Side-chain changes in a minibinder against a Sphingomonas PaaI family thioesterase

The starting design was a 64-residue minibinder, modeled with two helices and an intervening strand lying against a PaaI family thioesterase from Sphingomonas. No experiments stand behind these structures or binding outcomes; all are computed predictions.

Target sequence: MSDAPPTFVFDPARMFRTMEKYGHSHALGLKYVAHGQDWAEIRMPWKAELVGDAAAQTLSTGAIIGLMDMCAGVSVWTRLSVFRPQATLDLRIDYMRAAAPRADLVAHCECYRVARDIAFVRGLAHDGDMADPVATMAASFMFTGPPMPPRGSKGNPLPDHAAKAERGA

Starting design: SDIEKAIKKLADESNKKIKKLIKSVDDIADPFVNKGKKVTVRLKSFFSFNKLAQELLKLLFYSS

Backbone model:
Amino acid sequence: MSDAPPTFVFDPARMFRTMEKYGHSHALGLKYVAHGQDWAEIRMPWKAELVGDAAAQTLSTGAIIGLMDMCAGVSVWTRLSVFRPQATLDLRIDYMRAAAPRADLVAHCECYRVARDIAFVRGLAHDGDMADPVATMAASFMFTGPPMPPRGSKGNPLPDHAAKAERGA
Amino acid sequence: SDIEKAIKKLADESNKKIKKLIKSVDDIADPFVNKGKKVTVRLKSFFSFNKLAQELLKLLFYSS
């Protein structure tokens, strides 16, 4: 085992920077930007292989869904302050316009509700100005397993809202 | 190492799935967006976003 184990607190920035090195996060060139208590921001730098319109040199609509699904999922974990396995149930993207030529895209996603088994997210992608989005998104995620707090923790503190949403049956 | 082999396998699977998803969405939505038209795409299927990330986090929780 070459990597140090996680510390006492779930660290979405460290987690995502690790994910940037592998898989479709790497293929899309996704880069961590920021996160808060219930939101995340991830950037997709422009890449020629992700162009959807060769004449305009704009990122493809499919690449945008990859960005948005990843960012939405991370926003759920920031709200929980713990890793919990999940899967996308429903994701709707409204494409408002093409991105600017050769522009990077930034996703901003917010998890605005967590129920017992389901989390709800809204978000947008923009090419420089959040007030002028390229696309907007709404999604829901189903939890596929229990929270997995860091090793040695006695339980992550969760927001009061999240704790109430996980009331037992 | 066994961990590196597992990461490579998951990364390869993740890349294959995302390429297929991108193509499917591009074929539907790019024609509208490239012509300045608005379009909505909806995915209503169970699909794991970034299976590699979740498996990596599980490995970190159980290692040592």

Along the binder's first helix, Ser14 and Ile18 met target His24, while Ile22, Val25, Ala29 and Val33 lay against a surface formed largely by target Thr61, Gly62 and Tyr95. Binder Asp26 and Asp30 hydrogen-bonded to the target's Ser60 to Gly62 segment. The binder's strand paired with the target backbone at Leu91, Ile93 and Tyr95, and its Arg42 formed a salt bridge with target Asp90. The second helix rested on a hydrophobic patch that included target Met15, Trp77, Phe83 and Met148.

Each mutant was made from, and compared with, the current lead, meaning the best design so far. At first this was the starting design.

Mutant 1. The modeled complex suggested that changing isoleucine 18 to phenylalanine, isoleucine 22 to tyrosine, serine 45 to alanine and glutamine 54 to arginine loosened binding. Binder Ala45 gained a backbone hydrogen bond with target Leu89, but Arg54 gave up the glutamine's contacts with target Trp77, Phe83 and Gln86 and touched only Met148. That loss may have outweighed the gain, and the changes were dropped.

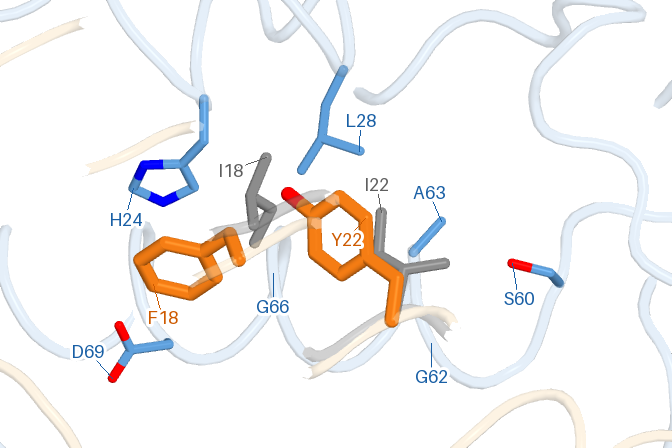
Isoleucine 22 to tyrosine and isoleucine 18 to phenylalanine near target His24, Leu28 and Gly62, with old side chains gray, new ones orange and target residues blue. Dashes in these pictures mark polar contacts in a single prediction; a bond that most other predictions lack is treated as absent in the text.

Mutant 2. Changing serine 14 to lysine, isoleucine 18 to proline and phenylalanine 46 to tyrosine appeared to impair predicted binding. Binder Lys14 lost the serine's hydrogen bonds to target His24, and the ring at position 46 moved from target Ala87 to Met142. Binder Pro18 still touched target His24, but proline lacks a backbone amide hydrogen and may have strained the helix. The current lead stood.

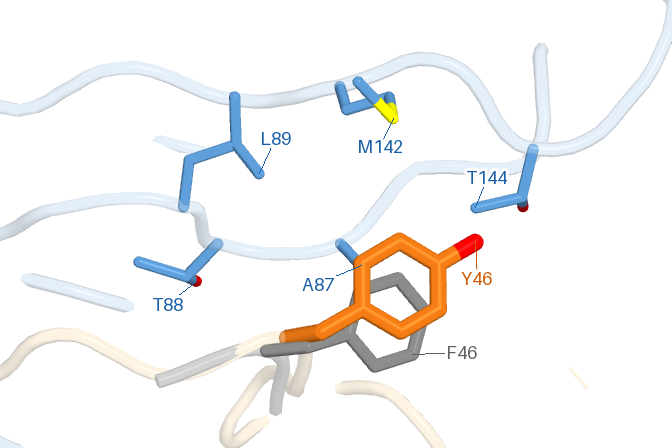
Phenylalanine 46 to tyrosine near target Ala87, Thr88 and Met142.

Mutant 3. After changing isoleucine 22 to leucine, alanine 29 to glycine, arginine 42 to asparagine and leucine 43 to methionine, the predicted affinity was far lower. The binder could not be placed reliably, so its new contacts were unknown. Glycine may have destabilized the helix and removed packing against target Thr61 and Tyr95, and neutral asparagine could not replace the salt bridge to target Asp90. Nothing was kept.

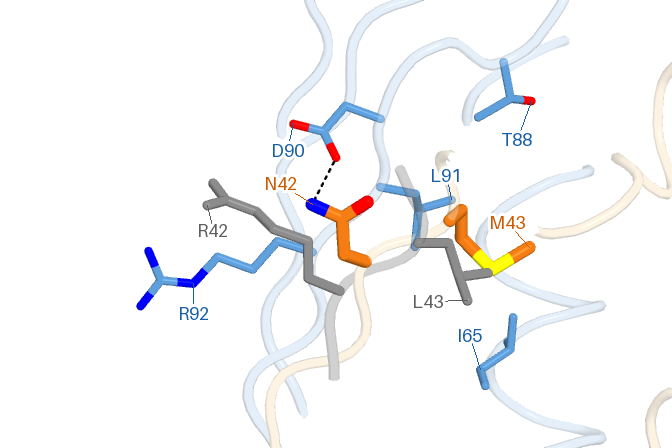
Leucine 43 to methionine and arginine 42 to asparagine near target Ile65, Asp90 and Leu91.

Mutant 4. With isoleucine 22 changed to methionine, phenylalanine 47 to leucine, leucine 56 to isoleucine and lysine 58 to leucine, the binder was expected to bind about as strongly. Its Met22 reached target Leu28 and its Ile56 reached target Tyr22, while position 47 lost its hold on target Asp69 and Thr88. Gains and losses may have canceled, and the current lead was retained.

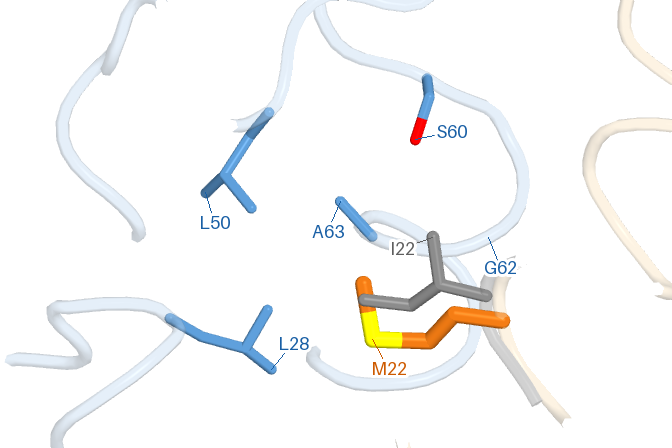
Isoleucine 22 to methionine near target Leu28, Gly62 and Ala63.

Mutant 5. The model suggested that changing leucine 43 to tyrosine, phenylalanine 47 to threonine, lysine 58 to leucine and tyrosine 62 to threonine left binding essentially unchanged. Binder Tyr43 preserved the strand pairing and added packing against target Thr88 and Leu91. Neither new threonine kept a stable contact, so the rings they replaced were perhaps dispensable or compensated for. The changes were not adopted.

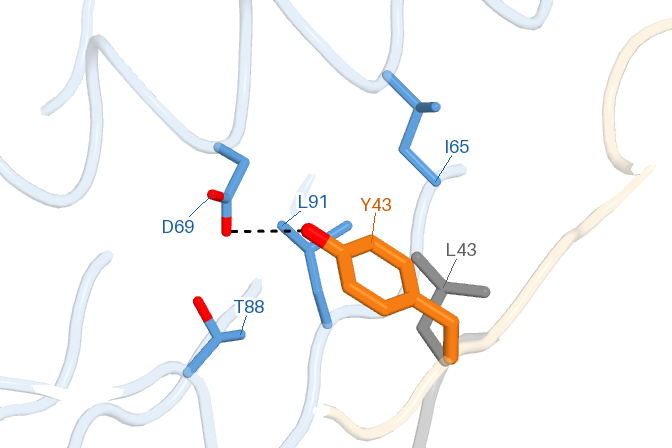
Leucine 43 to tyrosine near target Ile65, Thr88 and Leu91.

Mutant 6. Changing leucine 43 to histidine, lysine 44 to tyrosine, phenylalanine 46 to threonine and phenylalanine 61 to leucine appeared to have little effect on predicted binding. Binder Thr46 lost contact with target Ala87, whereas binder Leu61 settled against target Met15 and Thr18. Position 43 again kept its backbone bond to target Leu91, which may explain why it accepted different side chains. The current lead stayed.

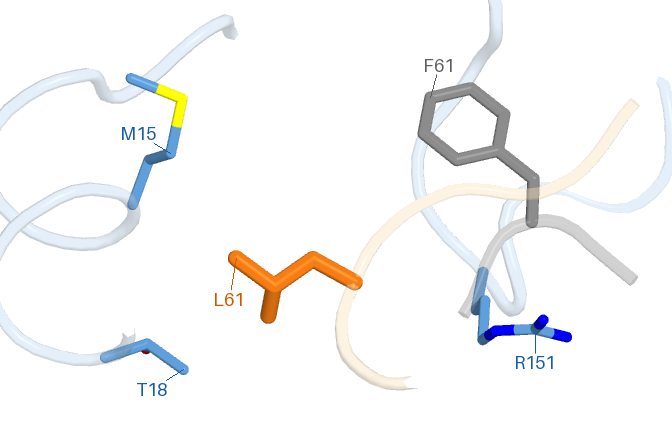
Phenylalanine 61 to leucine near target Met15, Thr18 and Arg151, with the old binder laid onto the new pose.

Mutant 7. After changing leucine 21 to isoleucine, lysine 38 to phenylalanine, valine 39 to alanine and phenylalanine 61 to tyrosine, the computed affinity was about the same. Binder Phe38 and Ala39 kept the existing contacts with target Met96 and Tyr95, respectively. Binder Tyr61 gained a backbone bond with target Arg151, while binder Ser14 lost its hydrogen bonds to target His24. The mutant was set aside.

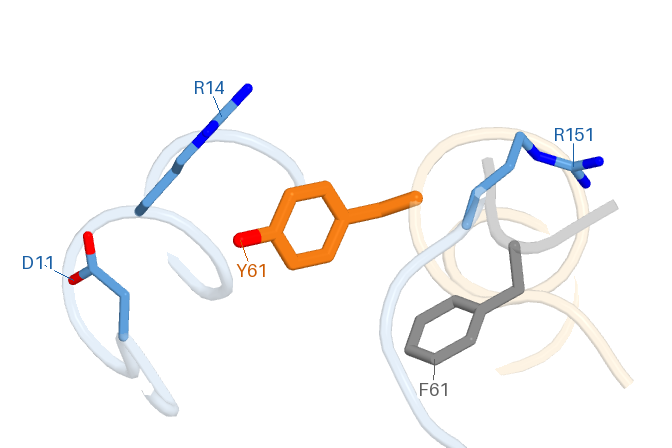
Phenylalanine 61 to tyrosine near target Asp11, Arg14 and Arg151, with the old binder superposed on the new pose.

Mutant 8. With alanine 11 changed to leucine, phenylalanine 46 to alanine, phenylalanine 47 to leucine and phenylalanine 61 to tyrosine, the design was predicted to bind about as well. Binder Leu11 lay against target Tyr22 and Gly23, and binder Tyr61 again bonded to the target backbone at Arg151. Both loop phenylalanines and their packing were gone, suggesting that neither ring was essential. No change was carried forward.

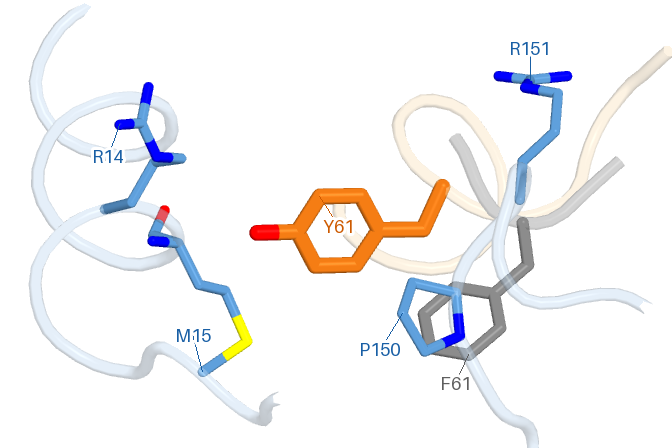
Phenylalanine 61 to tyrosine near target Met15, Pro150 and Arg151, with the old binder overlaid on the new pose.

Mutant 9. Modeling suggested that changing isoleucine 7 to glutamate, alanine 29 to glutamine and lysine 38 to valine greatly loosened binding. No dependable binding position emerged. In the current lead, which was kept, Ala29 sat against target Thr61 and Tyr95, where glutamine may not have fitted. Putting a charge in place of the isoleucine that touched target Tyr22 could also have contributed.

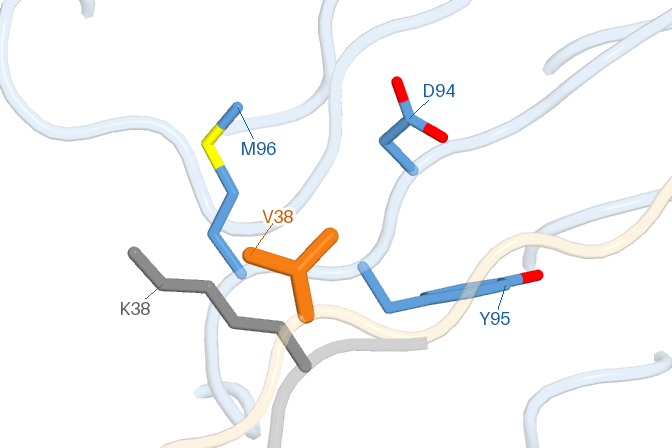
Lysine 38 to valine near target Asp94, Tyr95 and Met96.

Mutant 10. Changing isoleucine 7 to serine, aspartate 26 to histidine and leucine 57 to phenylalanine appeared to impair predicted binding severely. Binder Ser7 still touched target Tyr22, and binder Phe57 remained on the hydrophobic patch. The histidine, however, leaned on target Gly52 and lost the aspartate's hydrogen bonds to target Ser60 and Gly62, a plausible source of the decline. The mutant was discarded.

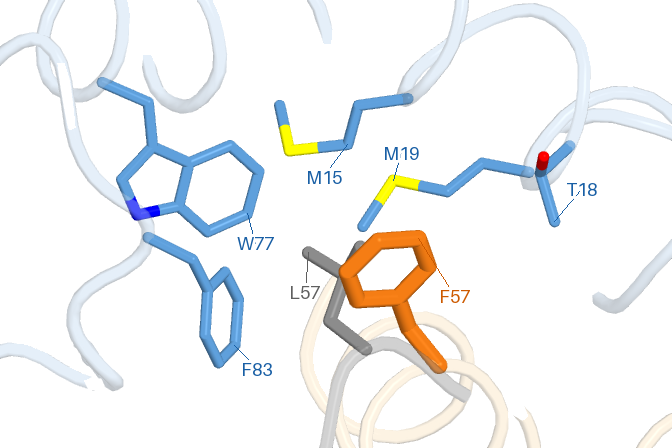
Leucine 57 to phenylalanine near target Met15, Met19, Trp77 and Phe83.

Mutant 11. After changing alanine 29 to tyrosine, threonine 40 to isoleucine and phenylalanine 47 to histidine, the modeled affinity was much lower. Binder Tyr29 kept contact with target Thr61 but lost Tyr95, consistent with a site suited to alanine's size. Binder Ile40 lacked the hydroxyl that had bonded to target Asp94, and position 47 traded target Asp69 and Thr88 for Ala87. The current lead remained.

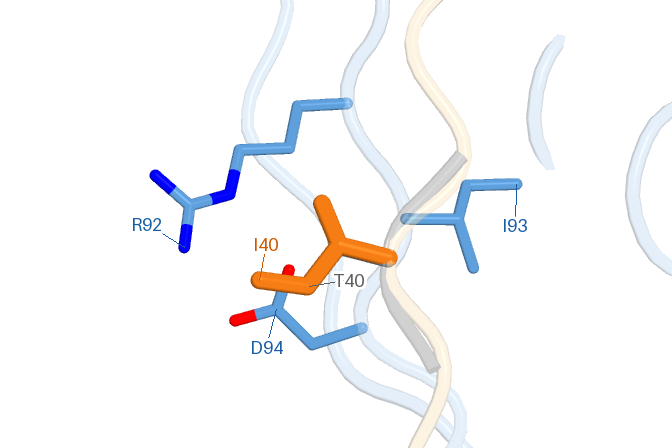
Threonine 40 to isoleucine near target Arg92, Ile93 and Asp94.

Mutant 12. With serine 14 changed to glutamate, alanine 29 to glutamine, phenylalanine 49 to tyrosine and serine 63 to threonine, the binder was expected to bind far less strongly. The complex was too uncertain for contacts to be read, and the changes were dropped. Every replacement of binder Ala29 had now accompanied a large predicted loss, though none had been tested alone.

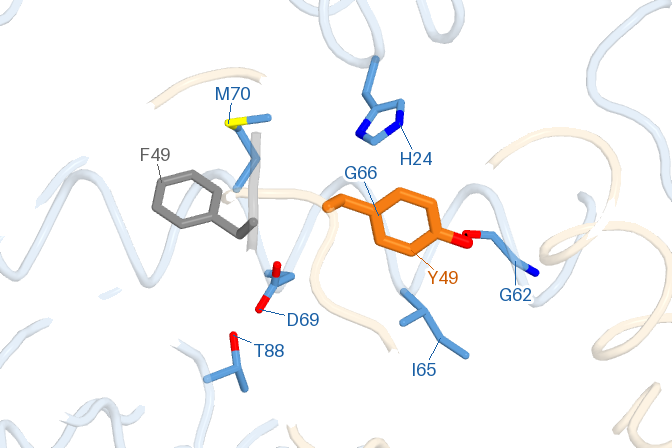
Phenylalanine 49 to tyrosine near target His24, Asp69 and Met70.

Mutant 13. The modeled complex suggested that changing isoleucine 18 to valine, isoleucine 22 to leucine, serine 45 to glycine and alanine 53 to glycine hardly altered binding. Binder Val18 and Leu22, both conservative replacements, still met target His24 and Gly62, respectively. A new backbone bond from binder Gly45 to target Leu89 may have offset the hydrogen bonds lost by binder Ser14. The current lead held.

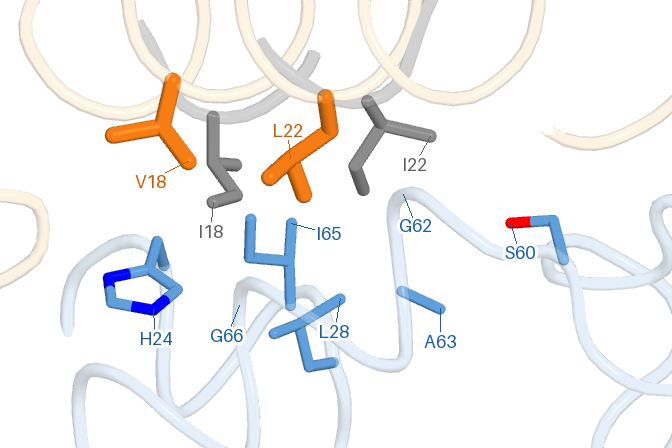
Isoleucine 22 to leucine and isoleucine 18 to valine near target His24, Gly62 and Ala63.

Mutant 14. Changing alanine 11 to aspartate, serine 14 to glutamate, isoleucine 22 to leucine and phenylalanine 49 to arginine appeared to have no clear effect on predicted binding. Binder Arg49 formed a salt bridge with target Asp69 and binder Asp11 bonded to the backbone of target Gly23, but position 14 disengaged. The cost of stripping water from the new charges may have absorbed any benefit. None was retained.

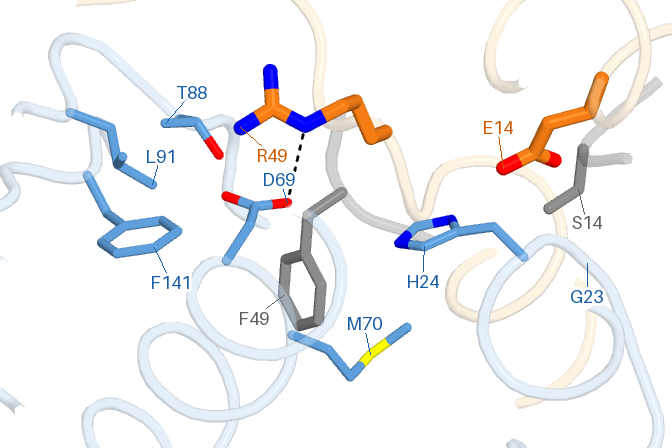
Phenylalanine 49 to arginine and serine 14 to glutamate near target Gly23, His24 and Asp69.

Mutant 15. After changing valine 25 to alanine, lysine 38 to tryptophan, phenylalanine 49 to isoleucine and leucine 56 to glycine, the predicted affinity fell sharply. The binder had no trustworthy placement. Its Val25 had covered target Thr61, Gly62 and Ile65, a surface alanine would probably fill less well, and glycine may have weakened the second helix. The starting design remained the current lead.

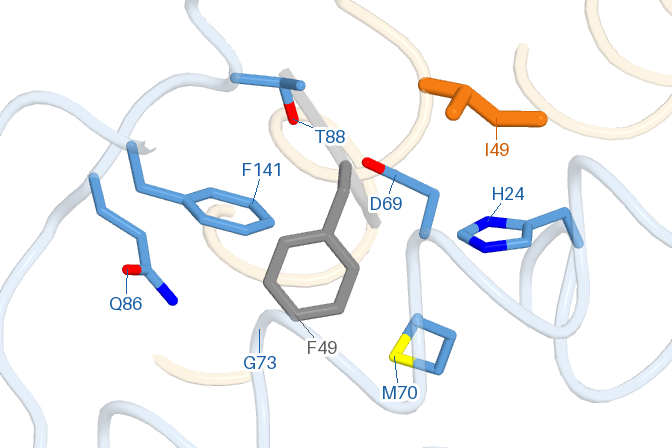
Phenylalanine 49 to isoleucine near target Asp69, Met70 and Thr88.

Mutant 16. With serine 14 changed to asparagine, aspartate 26 to asparagine, lysine 44 to arginine and leucine 57 to tyrosine, the design was predicted to bind far more strongly. Binder Tyr57 kept target Met15 and Phe83, exchanged Trp77 for Phe10 and Met148, and hydrogen-bonded to the Met148 backbone, as suits a large ring with a polar tip. Binder Arg44 formed a salt bridge with target Asp90, which the lysine had only grazed. Binder Asn26 preserved the bonds to target Ser60 and Gly62 without a charge, and binder Asn14 lay against target Gly23 and His24. No single change could be credited, and all four passed into the current lead.

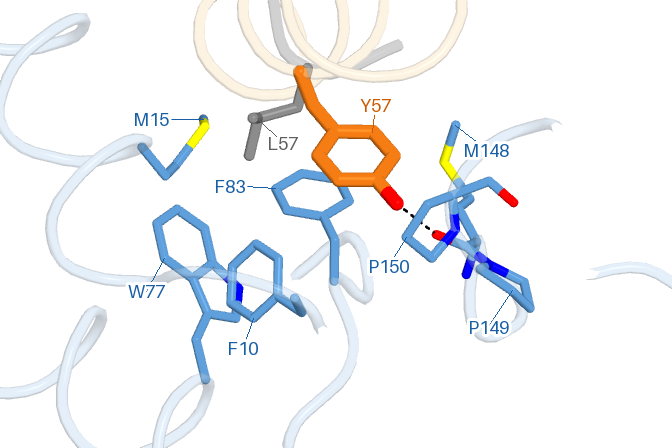
Leucine 57 to tyrosine near target Phe10, Met15, Phe83 and Met148.

Mutant 17. The model suggested that changing aspartate 30 to valine, lysine 38 to arginine, arginine 42 to glutamine and leucine 56 to aspartate greatly loosened binding relative to the current lead. No reliable complex was obtained. Valine could not offer side-chain hydrogen bonds to target Thr61, nor glutamine a salt bridge to target Asp90. In the current lead, Leu56 rested on target Thr18, Met19 and Tyr22, probably a poor setting for a carboxylate. The changes were rejected.

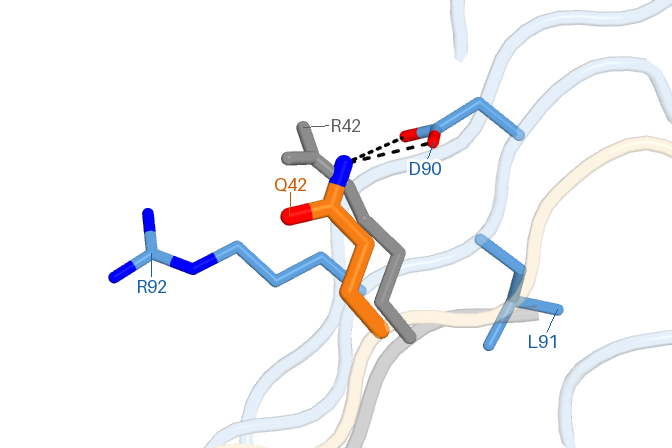
Arginine 42 to glutamine near target Asp90, Leu91 and Arg92.

Mutant 18. Changing isoleucine 18 to phenylalanine, serine 45 to tyrosine and phenylalanine 61 to glutamine appeared to improve predicted binding. Binder Phe18 extended its packing from target His24 to Leu28 and Gly66, and binder Tyr45 gained both packing and a backbone bond with target Leu89. Binder Gln61 traded target Phe10 for Phe8 while staying bonded to Arg151. Broader coverage by the two new rings may have helped, although Phe18 had also been in the unfavorable first mutant, so the accompanying residues evidently mattered. This mutant became the current lead.

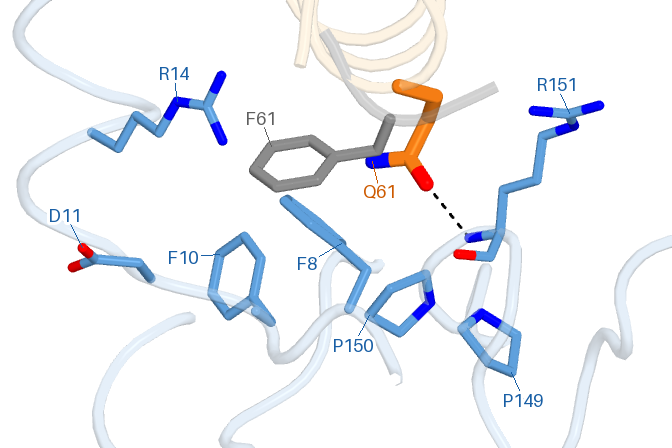
Phenylalanine 61 to glutamine near target Phe8, Phe10, Pro150 and Arg151.

Mutant 19. After changing asparagine 15 to tyrosine, isoleucine 22 to asparagine and serine 64 to isoleucine, the computed affinity was roughly unchanged. Binder Asn22 added a hydrogen bond to the backbone of target Ala63, and binder Ile64 reached target Phe8. Against this, binder Tyr15 touched target Ala27 but lost the bond to His24, and binder Asn50 lost its bond to target Gln86. The current lead was kept.

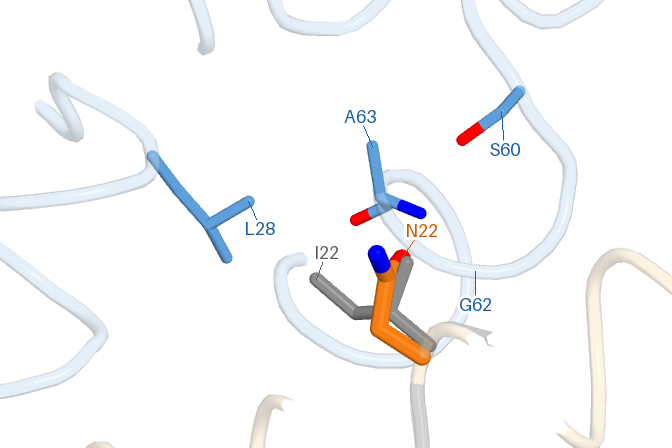
Isoleucine 22 to asparagine near target Leu28, Gly62 and Ala63.

The best design overall was mutant 18, which was predicted to bind far better than the starting design and had a confidently modeled interface. It carried Asn14, Asn26, Arg44 and Tyr57 from mutant 16, together with Phe18, Tyr45 and Gln61.

Final design: SDIEKAIKKLADENNKKFKKLIKSVNDIADPFVNKGKKVTVRLRYFFSFNKLAQELYKLLQYSS

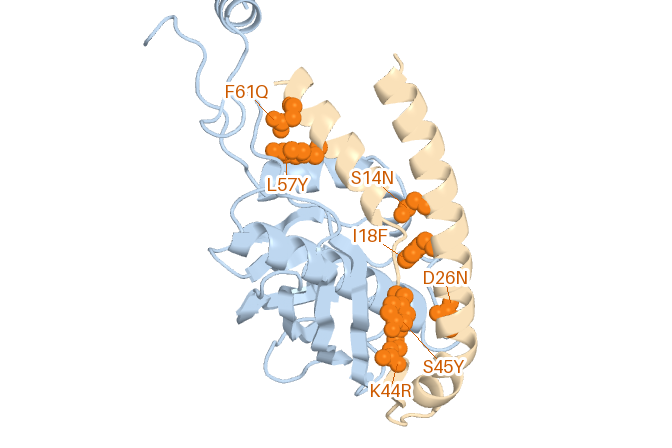
The whole final complex, with the target pale blue, the binder pale orange and the side chains that differ from the start as orange spheres.

The predictions favored a binder that engaged three parts of this target, although the changes came in groups and each positional preference was therefore an inference. Against target Ser60 to Gly62, the favored first helix had valine at 25, a small alanine at 29, and short hydrogen-bonding side chains at 26 and 30, namely asparagine and aspartate. Near target His24 it had a polar asparagine at 14 and an aromatic ring at 18. Along the target's strand, the predictions favored continuous backbone pairing, threonine at binder position 40 beside target Asp94, arginines at 42 and 44 facing target Asp90, and tyrosine at 45 over target Leu89. On the hydrophobic patch, they favored an aliphatic residue at binder position 56 and a tyrosine at 57 reaching target Phe10 and Met148.

Binder positions 22, 43, 46, 47 and 61 accepted varied side chains. The changes to avoid were those that accompanied predicted losses and had a plausible chemical cost: replacing binder Ala29, shrinking Val25, removing the hydrogen bonds at 26 or 30, neutralizing Arg42, making Ile7 polar, placing proline at 18, or putting glycine or aspartate at 56.